The target is the RNA polymerase sigma-70 factor (ECF subfamily) from the Rhizobium/Agrobacterium group.

Target sequence: MKEFTKNVLPHVPAFRRFARGHAADIGSADALVMIALKTLKARWMFLGFGGLKIEGYGLIHSLADDNAAISDDADSEPIPENDTGIACALRRLTTLDRSMILLTSVEQLTFQEVGSALGIPDSFVINELPLARERLREFVEIPLRASARRGAHLRSIK

Starting minibinder: MKSVEEQAEEWAKEKKKFEKRLKKLKKQEKSGDQRDLVLLYEFYFKLFSPDPEFLREIMKDEEEEE

Predicted starting complex, target first:
Amino acid sequence: MKEFTKNVLPHVPAFRRFARGHAADIGSADALVMIALKTLKARWMFLGFGGLKIEGYGLIHSLADDNAAISDDADSEPIPENDTGIACALRRLTTLDRSMILLTSVEQLTFQEVGSALGIPDSFVINELPLARERLREFVEIPLRASARRGAHLRSIK
Amino acid sequence: MKSVEEQAEEWAKEKKKFEKRLKKLKKQEKSGDQRDLVLLYEFYFKLFSPDPEFLREIMKDEEEEE
């Protein structure tokens, strides 16, 4: 039992960063981390010591993906009134795109490690990550406009 | 093994590593292809603070096993 805590503690800063990229604030991020840690504690004897980090990322991704499905109301999401727009740009990404970018670029996982964490083939990561990065760059450079054209665009082309 | 204080010190070392990577990215950002990464690292650097209260919360679960 203390053995689990000893082995997971070095990974907690990474879990907090990854969760924070998905969550609206630090409190929500830390809530995701706590749920993930409880699940890892229940599973760690099956995972072994080497599996904690990858499984932890996968759990946080899945929790964030579940939350995205619940709060998939883009018009009701508050737009940060702050300056950078990076938080807004991150929220505009799909959960999958966001995870691929954060795990490779911030947490420095290999494509194989990302694939393992997210439950997808590493070939998918190789092919899709550059596109996800391009979407993030676009969202950073193009702030959300007034929604006058959003309705017509969302209904697709008819 | 490691106390809460010692583990918090290990976490604080992560901030130094992150700062070095941010500086390297800023030097390398010439094409604009990595502007998103610079902004991501700046985002995390602003949020990077030690939080021993969160660490104590995690370690509280050990008492349930004792």

All structures and binding outcomes here are predictions, with no experimental measurement behind them.

Trial 1 made the change Lys2Pro in the binder, and predicted binding was essentially unchanged. Neither side chain held a steady contact from this N-terminal loop, although the neighbouring Met1 lost its contact with the target's Lys6. The starting design remained the template, the best design so far and the basis for the next trial.

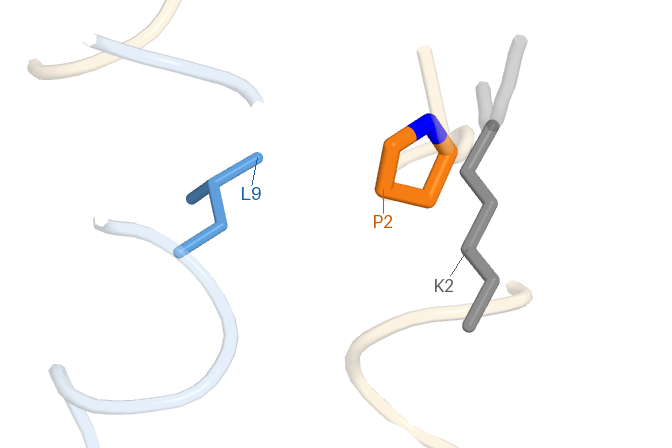
Lys2Pro with the target's Leu9, showing the old side chain in gray, the new one in orange and the target's residues in blue. Throughout, dashed lines are the polar contacts of just the one model drawn; a bond that most other predictions lack is treated as absent in the text.

Trial 2 combined Glu14Asp, Asp33Trp, Leu39Ala and Glu62Asp, and computed binding went up. Asp14 preserved the salt bridge from helix 1 to the target's Arg17. In helix 2, Trp33 replaced a backbone hydrogen bond to the target's Arg133 with packing against that arginine and Ser105, while Ala39 kept the target's Ile86 but let go of Val140. In helix 3, the shorter Asp62 added hydrogen bonds to the target's Thr5 and Lys2 backbone. Together these gains apparently outweighed the loss of the salt bridge between the binder's Asp36 and the target's Arg133, and all four changes entered the template.

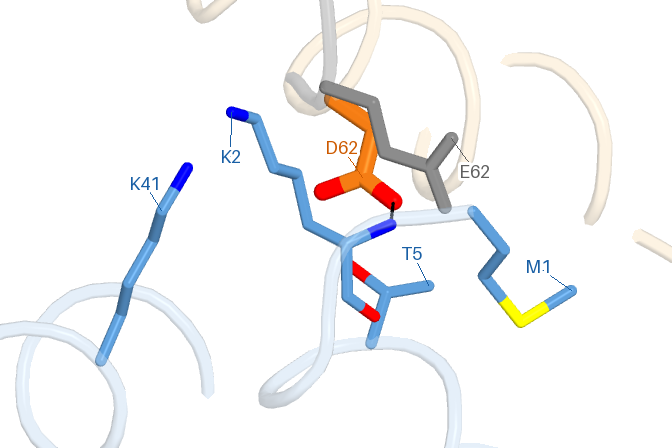
Glu62Asp with the target's Met1, Lys2, Thr5 and Lys41.

With Arg35Pro, Ala39Gly and Asp51Glu, trial 3 fell far behind in the prediction. The binder could no longer be placed with confidence, so there were no new contacts to interpret. Proline and glycine both tend to destabilize helices, and putting them a turn apart may have disrupted helix 2, though an effect on Asp51's salt bridge to the target's Arg16 could not be excluded. The template was kept.

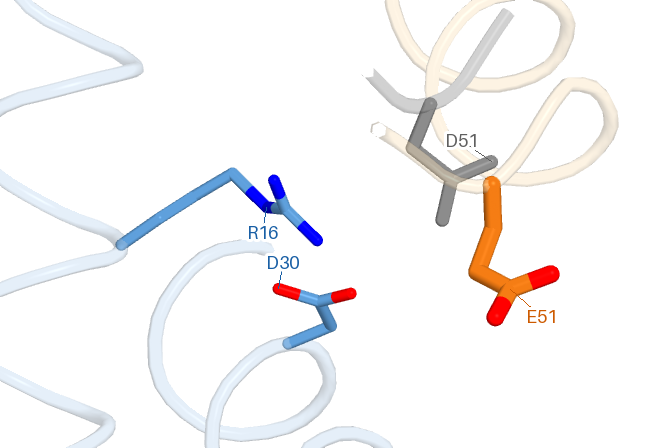
Asp51Glu with the target's Arg16 and Asp30.

Trial 4 brought back Lys2Pro alongside Tyr44Leu and Leu47Met, and outperformed the template in silico. Pro2 now touched the target's Lys6. In helix 2, Leu44 gave up the tyrosine's hydrogen bond to the target's Arg17 backbone and packed against Arg20 and Val106. Met47 reached beyond the target's Arg20 to Arg16 and Ile26. Flexible nonpolar side chains can lie well along arginine stems, which may explain the gain. All three changes were carried forward.

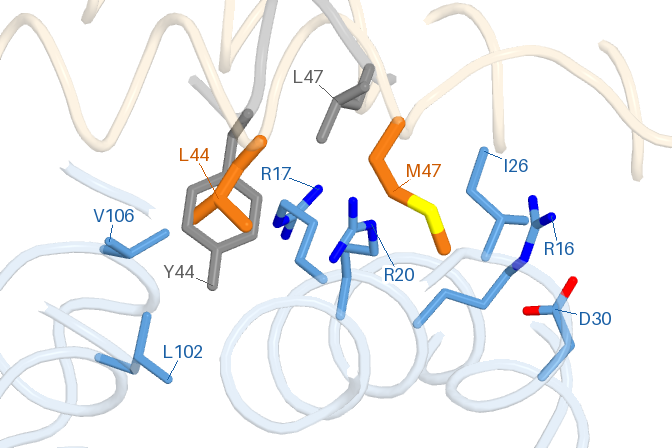
Tyr44Leu and Leu47Met with the target's Arg16, Arg17, Arg20, Ile26, Leu102 and Val106.

Arg21Gln, Asp36Asn and Tyr41Glu reduced predicted binding in trial 5. Arg21, in helix 1, had hydrogen-bonded to the target's Gln108, and Tyr41, in helix 2, to the backbone of the target's Ser105. Their shorter replacements only grazed that patch, and Asn36 sat more loosely against the target's Arg137. Lost reach and packing were the likely cost, and the changes were dropped.

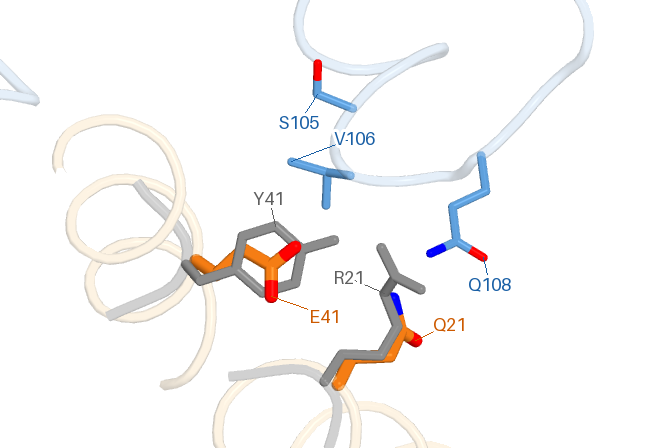
Arg21Gln and Tyr41Glu with the target's Ser105, Val106 and Gln108.

Trial 6 paired the reversions Leu44Tyr and Met47Leu with Ser49Thr, and computed binding went down. Tyr44 formed hydrogen bonds to the backbone of the target's Arg17 and Gly21, but Leu47 lost the target's Arg16, and Thr49 did not keep the serine's backbone hydrogen bond to that arginine. This agreed with trial 4 in suggesting that coverage of the arginines mattered more than the tyrosine's hydrogen bonds. The template stood.

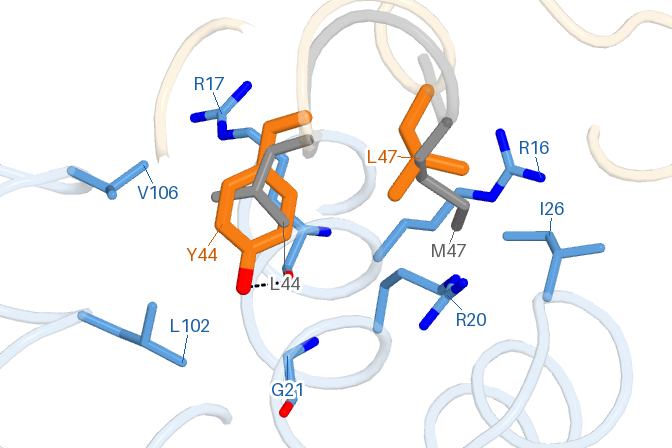
Leu44Tyr and Met47Leu with the target's Arg16, Arg17, Arg20, Gly21, Ile26, Leu102 and Val106.

Met59Tyr, alone in trial 7, came out ahead in the prediction. From helix 3, methionine had packed only on the target's Leu9, whereas tyrosine covered Thr5 as well, and the binder's Met1 also settled against that threonine. The broad ring probably fitted this face of the target's helix better. Tyr59 joined the template.

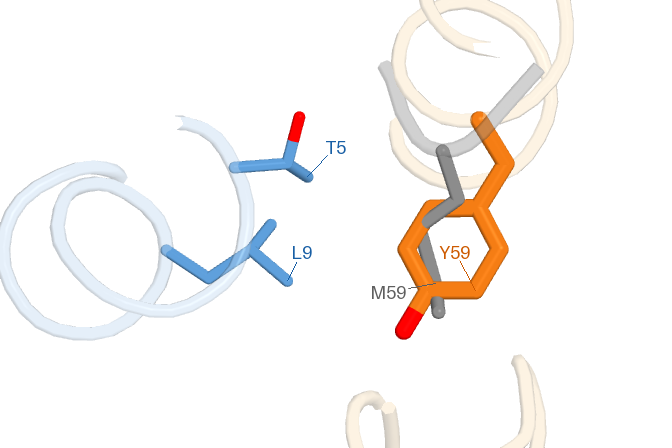
Met59Tyr with the target's Thr5 and Leu9.

In trial 8, Gly32Lys, Glu57Lys and Asp61Ala improved predicted binding. Glycine had offered almost nothing from helix 2, but Lys32 lay along the target's Arg137 and formed a salt bridge with Glu141. The helix 3 changes loosened contact, as Lys57 only brushed the target's Met34 and Ala61 gave up a salt bridge to the target's Lys41. Lys32 was thus the most plausible contributor, though it was not tested alone. All three were retained.

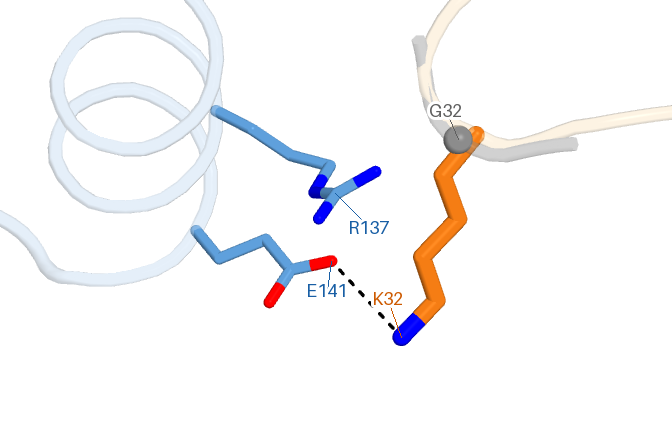
Gly32Lys with the target's Arg137 and Glu141.

Trial 9 introduced Trp11Leu, Phe18Gln and Asp62Phe, and computed binding dropped sharply. Trp11 had hydrogen-bonded to the backbone of the target's Leu9 and packed on Val12 and Pro13; leucine kept only the proline. Gln18 lost most of the phenylalanine's contact with the target's Arg17 and Val106. Phe62 found new packing on the target's Phe4, Leu37 and Lys38, but sacrificed the hydrogen bond to Thr5 and the salt bridge to Lys41. That packing apparently could not make up for the losses, and the template was unaltered.

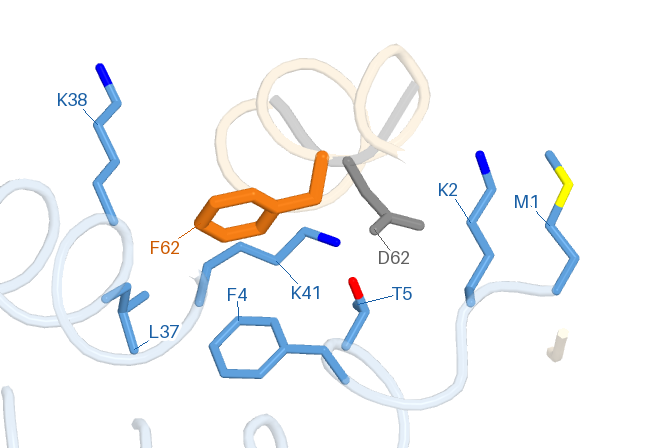
Asp62Phe with the target's Lys2, Phe4, Thr5, Leu37, Lys38 and Lys41.

Leu37Ala, Phe48Asp and Glu66Ala underperformed in silico in trial 10. The alanines removed packing on the target's Ser105 and a salt bridge to its Lys2, respectively. In the loop after helix 2, Asp48 gained a salt bridge to the target's Arg17 in place of the ring's packing on Arg16 and Arg17. An exposed ion pair may have been poor compensation, and none of the changes was kept.

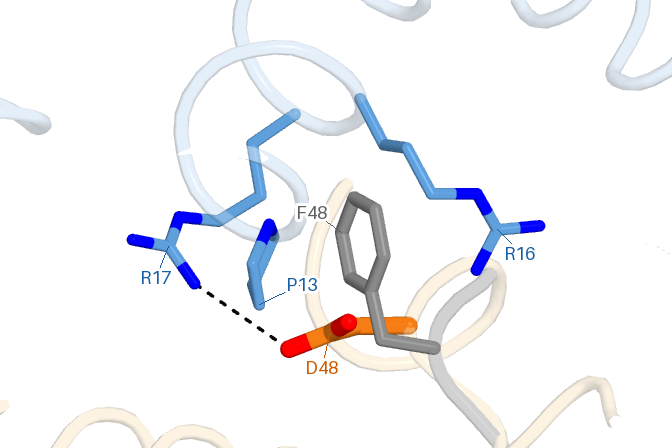
Phe48Asp with the target's Pro13, Arg16 and Arg17.

For trial 11, helix 3 received Leu55Lys, Tyr59His and Ala61Asn, and predicted binding was greatly reduced. Neither Lys55 nor His59 held a steady contact, leaving the target's Leu9 less covered. Asn61 picked up the target's Met34 and a backbone hydrogen bond to Lys41, but the loss of nonpolar packing probably dominated, consistent with trial 7. The template stayed in place.

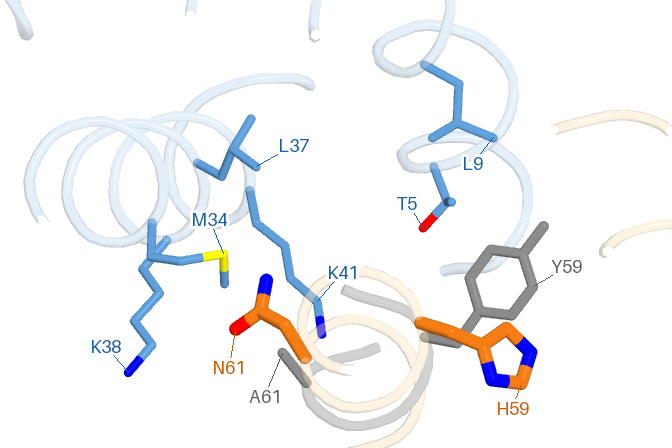
Ala61Asn and Tyr59His with the target's Thr5, Leu9, Met34 and Lys41.

Trial 12 tested Met1Glu, Phe48Ile and Glu65Gln, and came out about level in the prediction. Glu1 lost the methionine's contacts with the target's Lys2 and Thr5, while Gln65 still rested against the target's Lys41. Ile48 maintained packing on the target's Arg16 and Arg17 and added Arg20, suggesting that this position needed nonpolar bulk more than a ring. The template was not replaced.

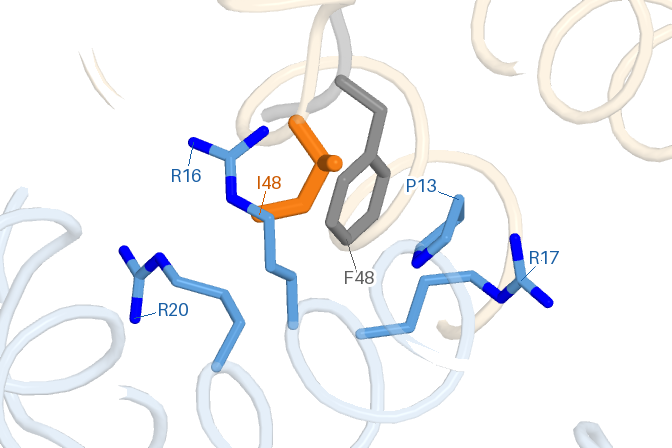
Phe48Ile with the target's Pro13, Arg16, Arg17 and Arg20.

Leu40Asp, Asp62Trp, Glu65Leu and Glu66Arg left trial 13 far behind in the prediction. Leu40 had filled a hydrophobic patch formed by the target's Ile86, Leu90, Leu102 and Val106; aspartate, which is costly to bury, touched only Ile86. Trp62 and Leu65 found new packing, but the salt bridges from positions 62 and 66 to the target's Lys41 and Lys2 disappeared. The binder also shifted, breaking its Lys32 salt bridge to the target's Glu141. These changes were discarded.

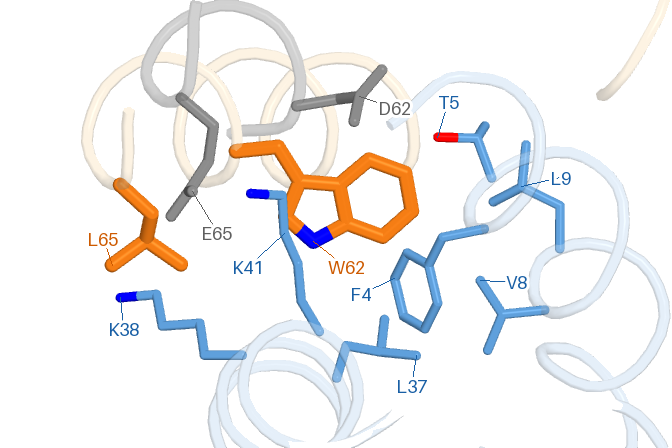
Asp62Trp and Glu65Leu with the target's Phe4, Thr5, Val8, Leu9, Lys38 and Lys41.

Computed binding went down with Asp51His, Lys57Glu and Asp62Asn in trial 14. His51 and Asn62 still hydrogen-bonded to the target's Arg16 and Lys41, respectively, but both interactions had been salt bridges. Position 57 remained in marginal contact with the target's Met34. Loss of charge pairing was the simplest explanation, and the template held.

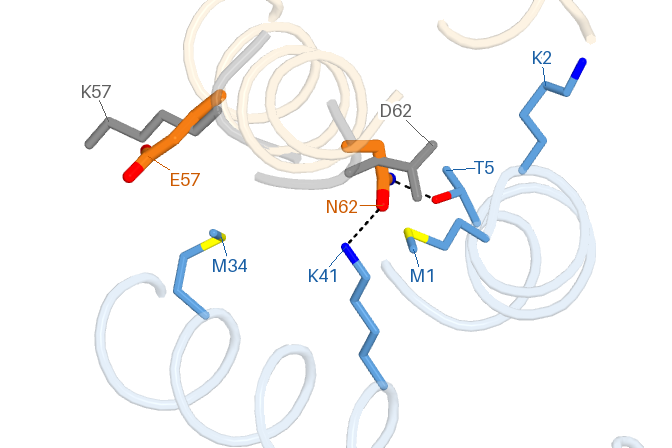
Asp62Asn and Lys57Glu with the target's Lys2, Thr5, Met34 and Lys41.

Trial 15 made the single change Phe43Asp, which underperformed in silico. From helix 2, the ring had spanned the target's Arg20, Ile86, Ala87 and Leu90, while aspartate reached only Ile86 and formed no salt bridge with the arginine. The site evidently preferred a large hydrophobic group, so Phe43 stayed.

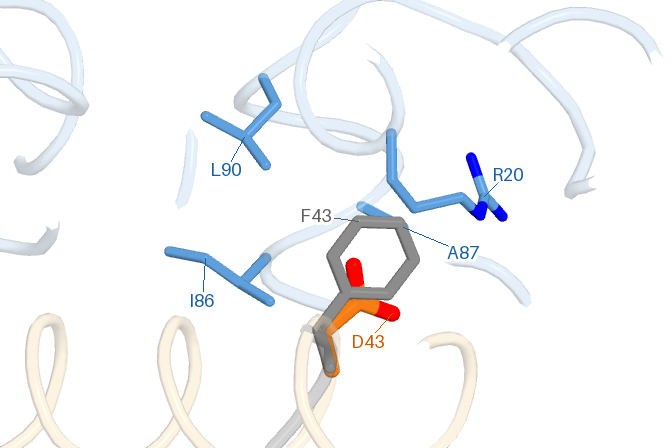
Phe43Asp with the target's Arg20, Ile86, Ala87 and Leu90.

In trial 16, Arg21Leu, Asp36Ala, Phe43Tyr and Tyr59Phe cut predicted binding steeply. Leu21 lost the hydrogen bonds to the target's Gln108 and Val106 backbone, and Ala36 touched the target's Val140 instead of Arg137. Both aromatic swaps preserved their packing, with Tyr43 adding a hydrogen bond to the target's Arg20. Removing Arg21 had also accompanied the decline in trial 5, but the contacts did not fully explain a drop this large. The template was retained.

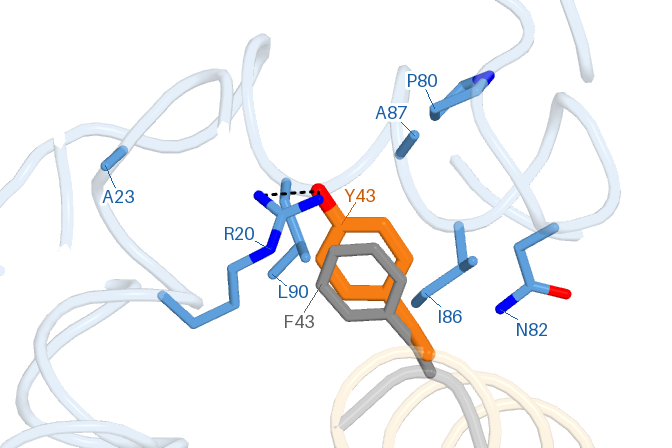
Phe43Tyr with the target's Arg20, Ile86, Ala87 and Leu90.

Asp36Gln, Met47Thr and Lys57Leu left predicted binding about the same in trial 17. Gln36 still packed on the target's Arg137, Thr47 on its Arg20 and Ile26, and Leu57 only skimmed its Met34. With the contacts preserved, these positions appeared to tolerate some variety, and the template did not change.

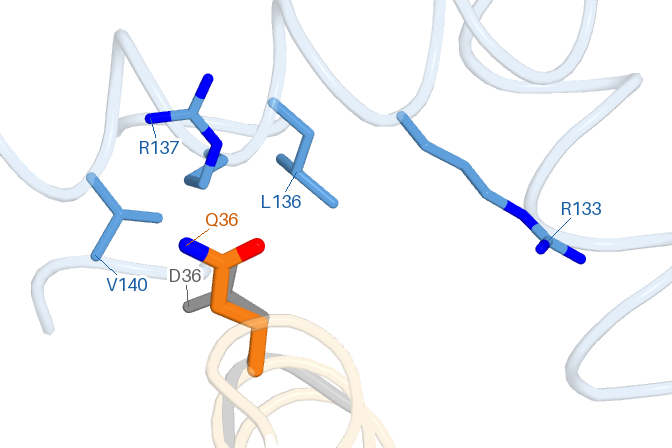
Asp36Gln with the target's Arg133, Leu136, Arg137 and Val140.

The best design overall was the template established in trial 8, which came out far ahead of the start in the prediction and had a confidently modelled interface.

Final sequence: MPSVEEQAEEWAKDKKKFEKRLKKLKKQEKSKWQRDLVALYEFLFKMFSPDPEFLRKIYKADEEEE

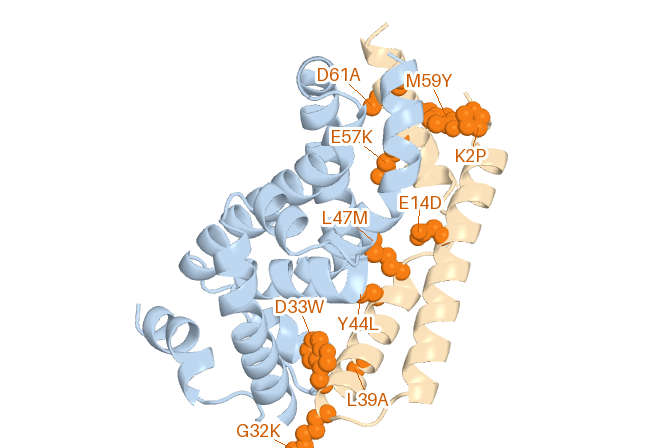
The final complex, with the target in pale blue, the binder in pale orange and the side chains that differ from the start as orange spheres.

The predictions favored a hydrophobic centre on the binder's helix 2, with Leu40 and Phe43 covering the target's surface around Ile86 and Leu90, and Leu44, Met47 and a nonpolar residue at 48 lying along the target's arginines. They also favored broad rings at 11, 18 and 59, against the target's Pro13, Arg17 and Leu9, respectively. The binder's Phe54 and Ile58 packed on the target's Val12 and its neighbours, but were never varied.

Around that centre, the preferred designs had Arg21 reaching the target's Gln108, Tyr41 bonding to its Ser105 backbone, Lys32 pairing with its Glu141, and acidic residues at 14, 51, 62 and 66 facing its basic side chains. The predictions argued against charges at 40 and 43, smaller or more polar replacements for the contacting rings at 11, 18, 41 and 59, loss of the charges at 21 and 62, and helix-breaking residues within helix 2. Most of these preferences were inferred from combined changes; the most direct evidence was for tyrosine over methionine at 59 and phenylalanine over aspartate at 43.